# Fitting a nanobody to a bacterial thioredoxin

How can a nanobody grip a surface that mixes oily and charged side chains? This site, on a thioredoxin from an unclassified Bacillota bacterium, has leucines and a valine that favor burial alongside acidic and basic residues that need water or polar partners.

Target: MKNKVMILENESQFHQMMETQNTFIMYFTTPDCGVCKVLYPRLLELHKGFDYSLLKIDASTFTELSGQYLVFAVPTVLIIHDKKEVLRESRYIDFNKIDRLLNLLSD

Starting nanobody: DVQLVESGGGVVQPGGSLRLSCVASGYTEFILITGWYRQAPGKEREKVAHITRSGSTKYADSAKGRFTISRDESKNTVYLQMNSLRPEDTAAYYCRAVSSRDVNAYWGQGTLVTVSS

The predicted pose of the binder on its target:
């Protein structure tokens, strides 16, 4: 089984994912974010319904990457499709919208 | 938000060809993926092919090697070229587009394809 959940360790892993996967999910967090820790299990459960990879990113470590995607708040969920951001949910994450888009793309 | 109109269906003999067209209007710049689906009488609707904004394509096993999906951006039109048609391809064919603007799918009204000997 390919690794469907990855905790980002270096930027080359991100670039490889962009080159090899048409659709994937990015989850920006920090170690200090209590809400991020509470919501992460819910995102994991949602993501199990799909074959898309989930990339967890420490925004305090990967500041250049977070800046490139204009991620100024955590938690933030991005859906990447066709090499572009196509959905963004920050702070008060609408998991129903995430689930809906992933279903529409996978159908 | 997005309107889709299919055309190009008709009656052909086995081995024949048809080209279906799906013309999109409205907020077309937000379309992420456009696909063709079909539904034969008494059967569930099934995906035939799709094309993404960047031009990446995917085909159902039943369509591979016989059908080609393509897009003309200047006309906001997605095509399905169907070659080597078989009676089992008889169905209503529907165009579907997914829009990122409202996170919704839009469907055309369908165009009927009949392959009969």
């Amino acid at each position: 089984m390919k690794n469907k959940v990855m905790i980002l360790e270096n930027e080359s892993q991100f670039h490889q994912m962009m080159e090899t996967q048409n659709t994937f999910i990015m989850y920006f967090t920090t170690p200090d974010c209590g809400v991020c820790k509470v919501l992460y299990p819910r995102l994991l459960e949602l993501h199990k319904g799909f074959d898309y990879s989930l990339l967890k990113i420490d925004a305090s470590t990967f500041t250049e990457l977070s800046g490139q995607y204009l991620v100024f708040a955590v938690p933030t969920v991005l859906i990447i499709h066709d090499k572009k951001e196509v959905l963004r949910e920050s702070r008060y994450i609408d998991f129903n919208k995430i689930d809906r888009l992933l279903n529409l793309l996978s159908d | 938000d997005v309107q889709l109109v299919e055309s190009g269906g008709g009656v052909v003999q086995p081995g024949g060809s048809l080209r279906l067209s799906c013309v999109a209007s409205g907020y077309t710049e937000f379309i992420l993926i456009t696909g063709w689906y079909r539904q034969a009488p008494g059967k569930e609707r099934e995906k035939v092919a799709h094309i993404t904004r960047s031009g990446s394509t995917k085909y159902a096993d039943s369509a591979k090697g016989r059908f080609t999906i393509s897009r003309d951006e200047s006309k906001n039109t997605v095509y399905l070229q169907m070659n080597s048609l078989r009676p089992e391809d008889t169905a209503a064919y529907y165009c579907r587009a997914v829009s990122s603007r409202d996170v919704n799918a839009y469907w055309g009204q369908g165009t009927l394809v009949t392959v009969s000997s």

All structures here, and every gain, loss or tie in binding, are computed estimates rather than measurements. Numbering runs sequentially along each chain, without an antibody scheme. Substitutions are always in the nanobody, and each variant is built on and compared with the template, the best design so far.

## I33→W, R53→K and A105→S

Problem: I33 and A105 graze the target's L105 and L104 respectively, and R53 grazes its D82. What do tryptophan, serine and lysine do in their places?

Solution: The variant is predicted to bind far worse. W33 packs against the target's L105, while the other contacts stay faint. The ring may be too bulky, but the contacts alone do not explain the loss.

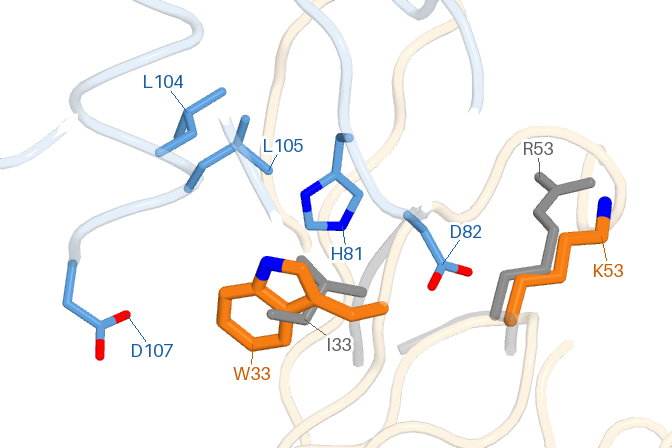
I33→W and R53→K near the target's D82 and L105, with old side chains gray, new ones orange and target residues blue. In every panel, a dashed line is a polar contact in that particular model; the text follows the consensus of the predictions, so the two can differ.

## L32→Y and S54→G

Problem: L32 rests on the target's V86 and L105, and S54 hydrogen-bonds to its D82 through both backbone and side chain. Can tyrosine and glycine stand in?

Solution: A much weaker binder is expected, and no reliable binding arrangement emerges. Tyrosine may crowd the patch, and glycine lacks serine's hydroxyl; either could matter.

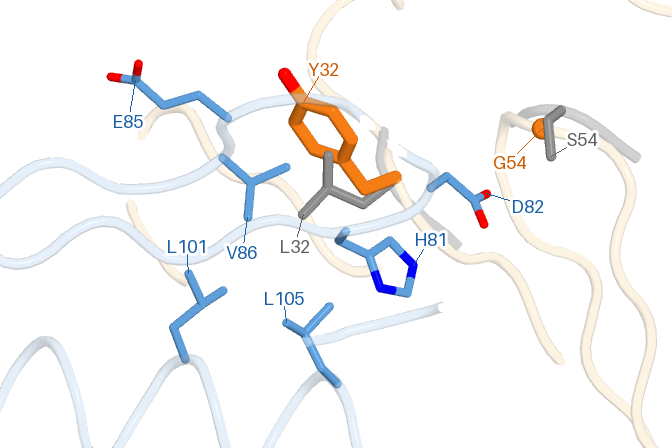
L32→Y and S54→G near the target's D82, V86 and L105.

## R53→S, S56→A and N104→T

Problem: R53 and S56 brush the target's D82, and N104 hydrogen-bonds to its R100. How do serine, alanine and threonine compare?

Solution: Predicted binding is about the same, so the template stays. S53 hydrogen-bonds to the target's D82 and K84, but A56 makes no lasting contact, T104 loses the bond, and R96 stops packing against the target's D107. Gains and losses plausibly cancel.

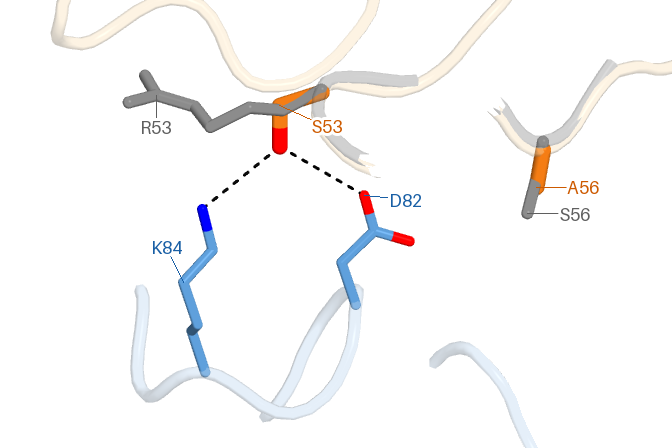
R53→S and S56→A near the target's D82 and K84.

## S100→V and V103→I

Problem: S100 skims the target's V86. V103 lies against its K97, R100 and L101, with a backbone hydrogen bond to R100. What does more hydrocarbon do at these CDR3 positions?

Solution: This variant is predicted to bind better and becomes the template. V100 packs against the target's V86, and I103 keeps valine's contacts. Covering more nonpolar surface probably helps, though neither substitution is tested alone.

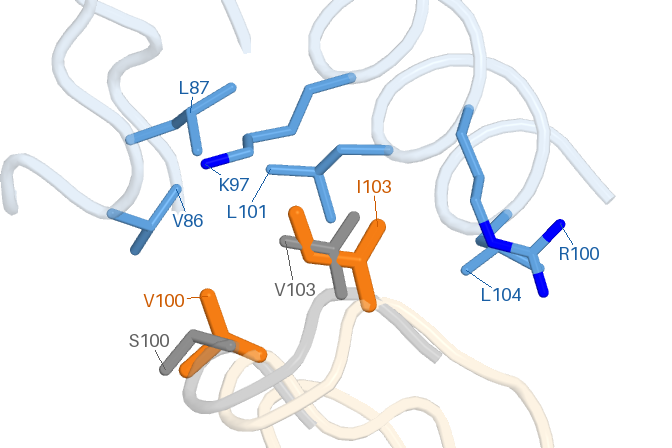
S100→V and V103→I near the target's V86, K97, R100 and L101.

## S56→T and R96→G

Problem: S56 lightly touches the target's D82, while R96 forms a salt bridge with its D107 and a hydrogen bond to its L104 backbone. What follows with threonine and glycine?

Solution: The variant is expected to be a far weaker binder. T56 behaves like serine, but G96 holds no lasting contact. Losing both arginine interactions is the likely cause.

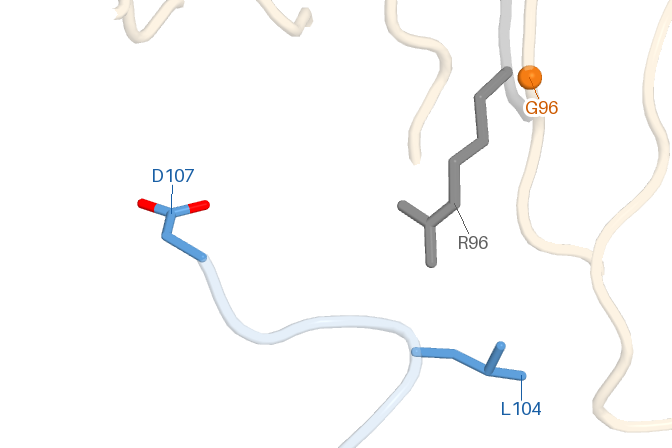
R96→G near the target's L104 and D107.

## I33→F, V98→Y and A105→F

Problem: V98 packs against the target's L104, A105 grazes it, and I33 grazes the target's L105. How do three aromatic rings fare here?

Solution: Much worse binding is predicted, with no trustworthy model of the complex. Together, the rings may be too large for this helix face.

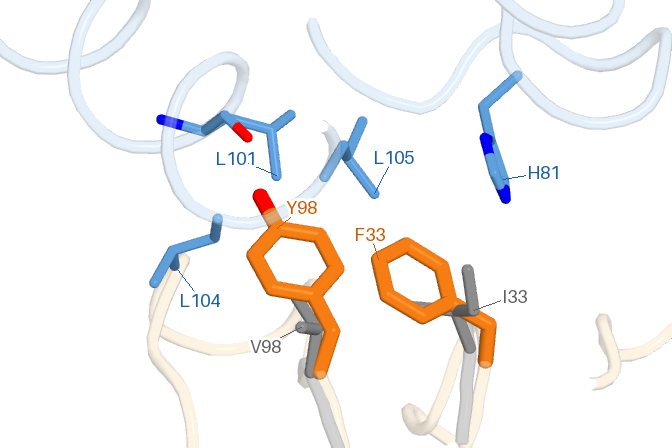
V98→Y and I33→F, laid onto the template's pose, near the target's L104 and L105.

## L32→F, R96→K and N104→Q

Problem: In this template L32 contacts the target's H81 and V86, R96 holds its L104 backbone and D107, and N104 bonds to its R100. Can related side chains do these jobs?

Solution: The variant is predicted to bind far worse. F32 adds contact with the target's K84, and I33 settles against its L105. However, K96 keeps only the salt bridge and Q104 drops its bond. The lost hydrogen bonds may outweigh the added packing.

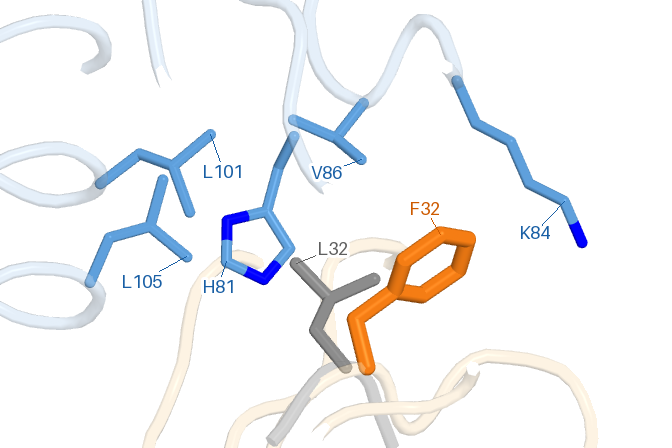
L32→F near the target's H81, K84 and V86.

## T52→R and I103→V

Problem: T52 hydrogen-bonds to the target's D82, and I103 covers its K97, R100 and L101. What happens with arginine and valine?

Solution: A far weaker binder is expected. R52 lies against the target's N22 and D82 without a hydrogen bond or salt bridge, and V103 misses its K97. Opposite charge apparently cannot replace a well-placed hydroxyl, though both substitutions may contribute.

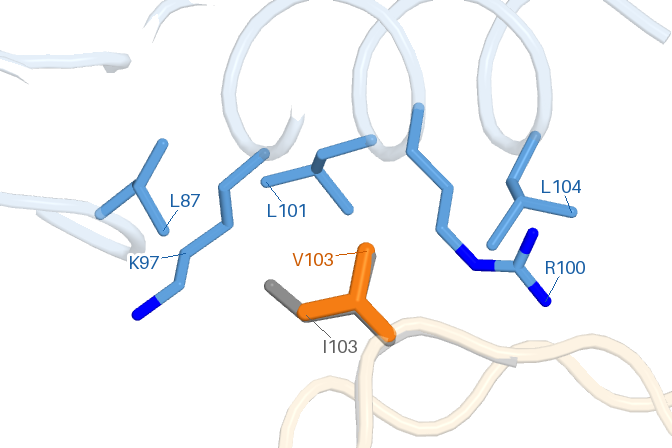
I103→V near the target's K97, R100 and L101.

## R53→E and R96→P

Problem: R53 sits at the edge of the target's D82, and R96 engages its L104 backbone and D107. What do glutamate and proline do?

Solution: The variant is predicted to bind much worse and finds no dependable placement. Proline cannot make arginine's bonds and may distort the strand, while glutamate could repel the target's D82.

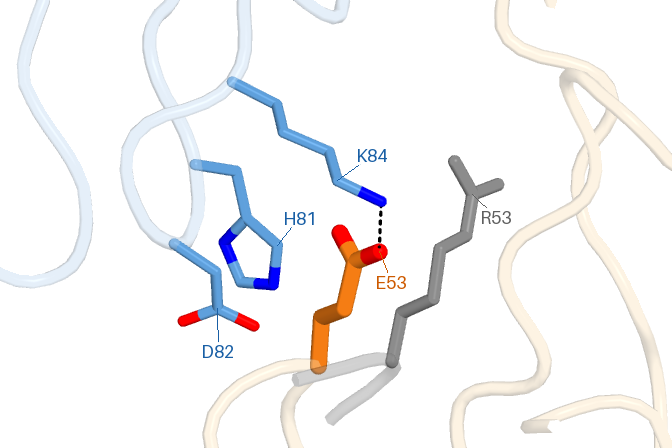
R53→E near the target's H81, D82 and K84.

## I33→V and I103→V

Problem: I33 just reaches the target's L105, and I103 spans its K97, R100 and L101. Does removing a carbon from each matter?

Solution: Expected binding hardly changes, and the template is retained. Both valines preserve the contacts. This suggests that T52→R drove the earlier loss involving V103, and that S100→V supplied much of the earlier gain.

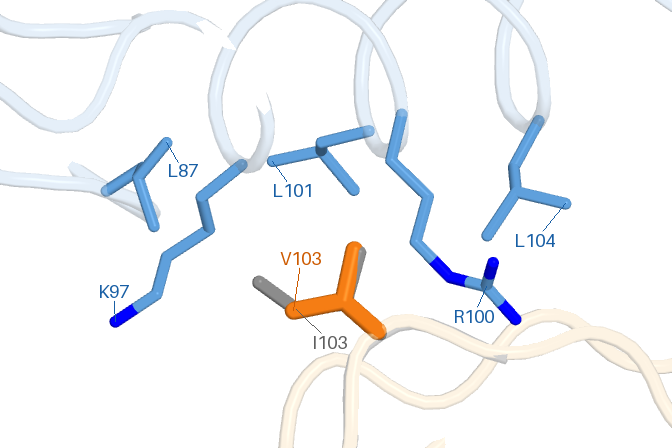
I103→V near the target's K97, R100 and L101.

## L32→V and I33→L

Problem: L32 lies on the target's H81 and V86, and I33 skims its L105. How does CDR1 fare with valine and leucine?

Solution: The variant is expected to be a stronger binder and takes over as the template. V32 packs only against the target's H81, L33 against its L105, and T52 now against its D82. Shifting bulk between these neighbors may seat the loops better.

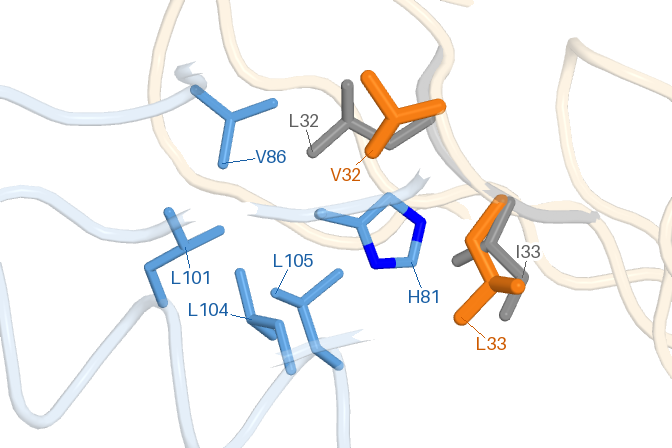
L32→V and I33→L near the target's H81, V86 and L105.

## S54→D, V98→L and I103→R

Problem: S54 bonds to the target's D82, V98 rests on its L104, and I103 lies across its K97, R100 and L101. Do aspartate, leucine and arginine suit these spots?

Solution: Far worse binding is predicted, and the complex cannot be modelled with confidence. Like charges would meet twice, D54 facing the target's D82 and R103 its K97 and R100, so repulsion is plausible. Leucine's role is unresolved.

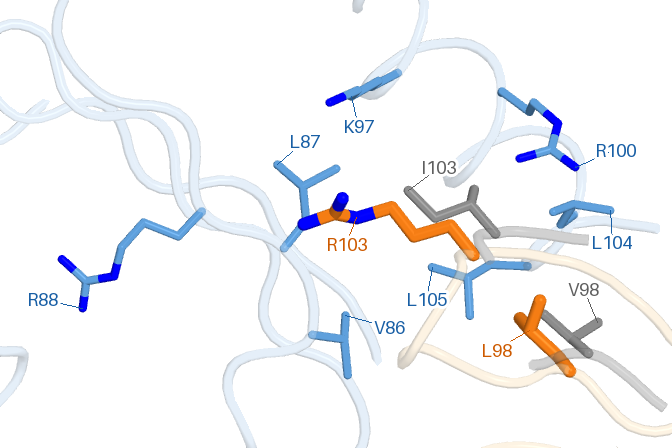
I103→R and V98→L near the target's K97, R100 and L104.

## R96→K and A105→V

Problem: R96 links the target's L104 backbone and D107, while A105 brushes that leucine. What changes with lysine and valine?

Solution: This is expected to be a much weaker binder. V105 packs against the target's L104 and V100 against its L101, but K96 again makes only the salt bridge, and Y37 loses its hydrogen bond to the target's D107 backbone. Arginine's broad tip seems able to reach two partners where lysine reaches one.

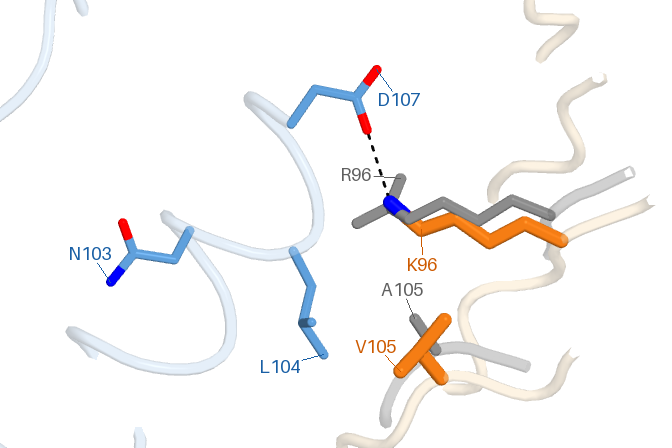
R96→K and A105→V near the target's L104 and D107.

## L33→Y, S54→N and R96→T

Problem: L33 packs against the target's L105, S54 bonds to its D82, and R96 holds its L104 backbone and D107. Can tyrosine, asparagine and threonine serve?

Solution: The variant is predicted to bind far worse, with no credible bound arrangement. Threonine is probably too short for arginine's role, but all three positions have featured in earlier losses.

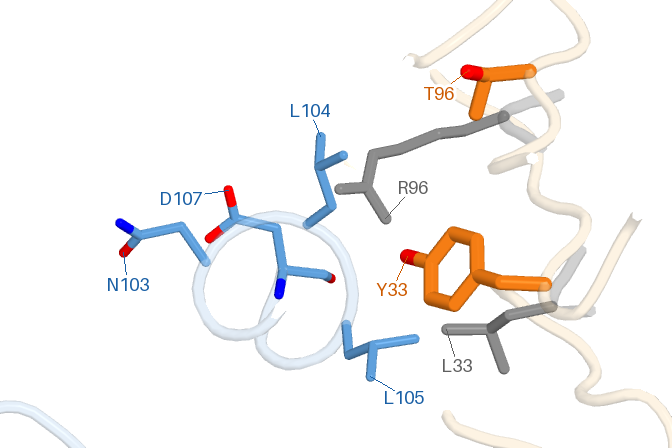
L33→Y and R96→T near the target's L104, L105 and D107.

## L33→D and R53→K

Problem: L33 leans on the target's L105, and R53 grazes its D82. What is the effect of aspartate and lysine?

Solution: The variant is predicted to bind about equally well and is not adopted. D33 only skims the target's H81 and L105, K53 still grazes its D82, and V100 gains contact with its L101. Leucine's packing at 33 appears dispensable, or is offset by that gain.

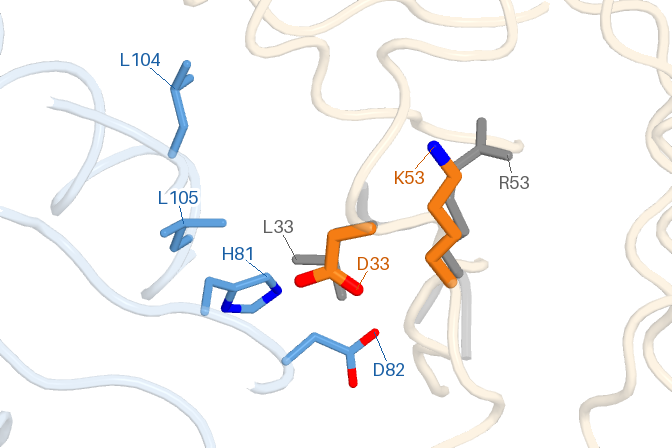
L33→D and R53→K near the target's H81, D82 and L105.

## L33→V and S54→P

Problem: L33 contacts the target's L105, and S54 makes two hydrogen bonds to its D82. How do valine and proline fare?

Solution: A weaker binder is expected. P54 touches the target's D82 without bonding, and V33 barely meets its H81 and L105. V100 reaches the target's L101, but I103 leaves its K97. Since position 33 has tolerated small residues, proline's lack of a hydroxyl and backbone NH is the likelier cause.

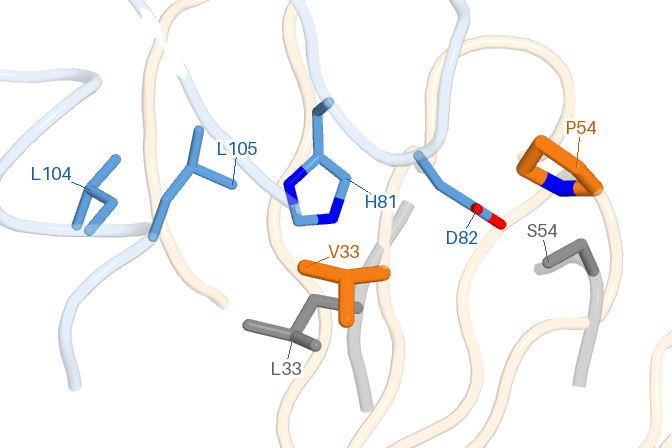
S54→P and L33→V near the target's D82 and L105.

## R53→L and I103→A

Problem: R53 brushes the target's D82, and I103 covers its K97, R100 and L101. What do leucine and alanine offer?

Solution: The variant is predicted to bind much worse. L53 skims the target's D82 and K84. A103 keeps the backbone bond but packs only against the target's K97, and N104 loses its bond to the target's R100. Alanine probably leaves too much of this patch uncovered.

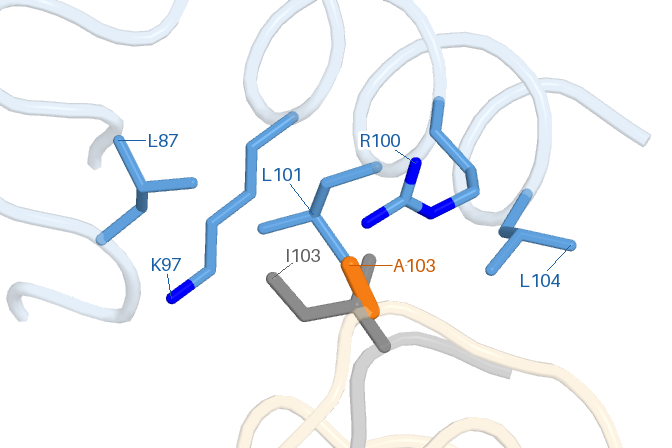
I103→A near the target's K97, R100 and L101.

## S56→V, D102→P and N104→T

Problem: S56 grazes the target's D82, D102 has no lasting target contact, and N104 bonds to the target's R100. What comes of valine, proline and threonine?

Solution: The variant is predicted to bind better and becomes the template. V56 packs against the target's N22, V100 reaches its L101, and T104 keeps the hydrogen bond, although T52 no longer packs against the target's D82. P102 makes no steady contact but might stiffen CDR3. No single substitution can be credited.

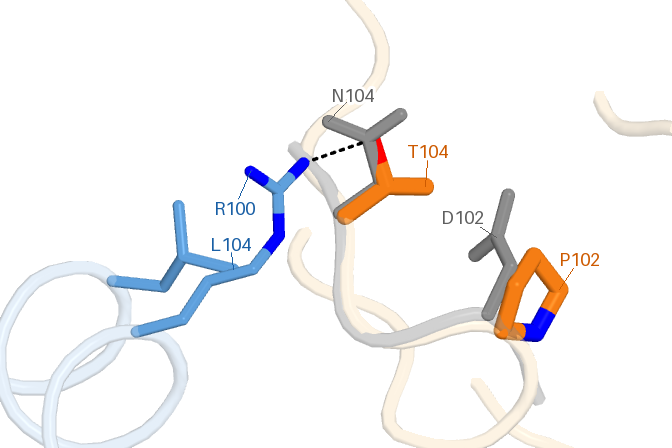
N104→T and D102→P near the target's R100 and L104.

## The final design

That last variant is the best overall and is predicted to bind far better than the start, with a confidently modelled interface. It carries L32→V, I33→L, S56→V, S100→V, D102→P, V103→I and N104→T.

Final nanobody: DVQLVESGGGVVQPGGSLRLSCVASGYTEFIVLTGWYRQAPGKEREKVAHITRSGVTKYADSAKGRFTISRDESKNTVYLQMNSLRPEDTAAYYCRAVSVRPITAYWGQGTLVTVSS

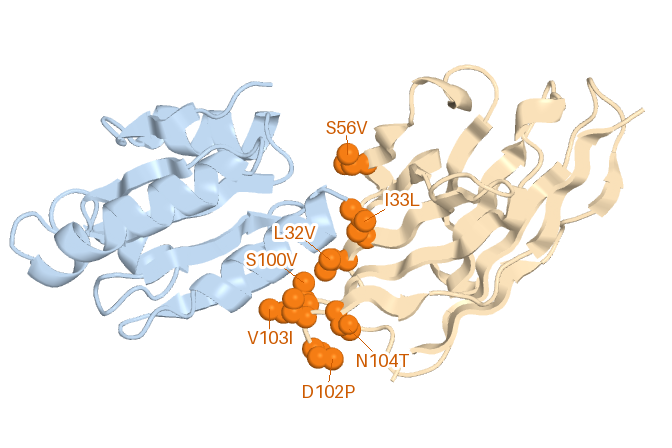
The final complex, with the target pale blue, the nanobody pale orange and side chains changed from the start as orange spheres.

## What this target wants

The predictions favor precise polar partners. The nanobody's R96 bridges the target's L104 backbone and D107, while framework residues Y37 and K47 bond to the backbone of that aspartate. The small hydroxyl side chains of T52 and S54 suit the target's D82, and asparagine or threonine at nanobody position 104 can bond to its R100.

For packing, they favor modest aliphatic side chains: V32 on the target's H81, V56 on its N22, V98 on its L104, V100 on its V86 and L101, and isoleucine or valine at 103 across its K97, R100 and L101.

Most substitutions come in groups, so the cautions are inferences. The predictions argue against replacing the nanobody's R96, even with lysine, against losing the hydroxyls at 52 and 54, against alanine or arginine at 103, and against aromatic rings at 32, 33, 98 or 105.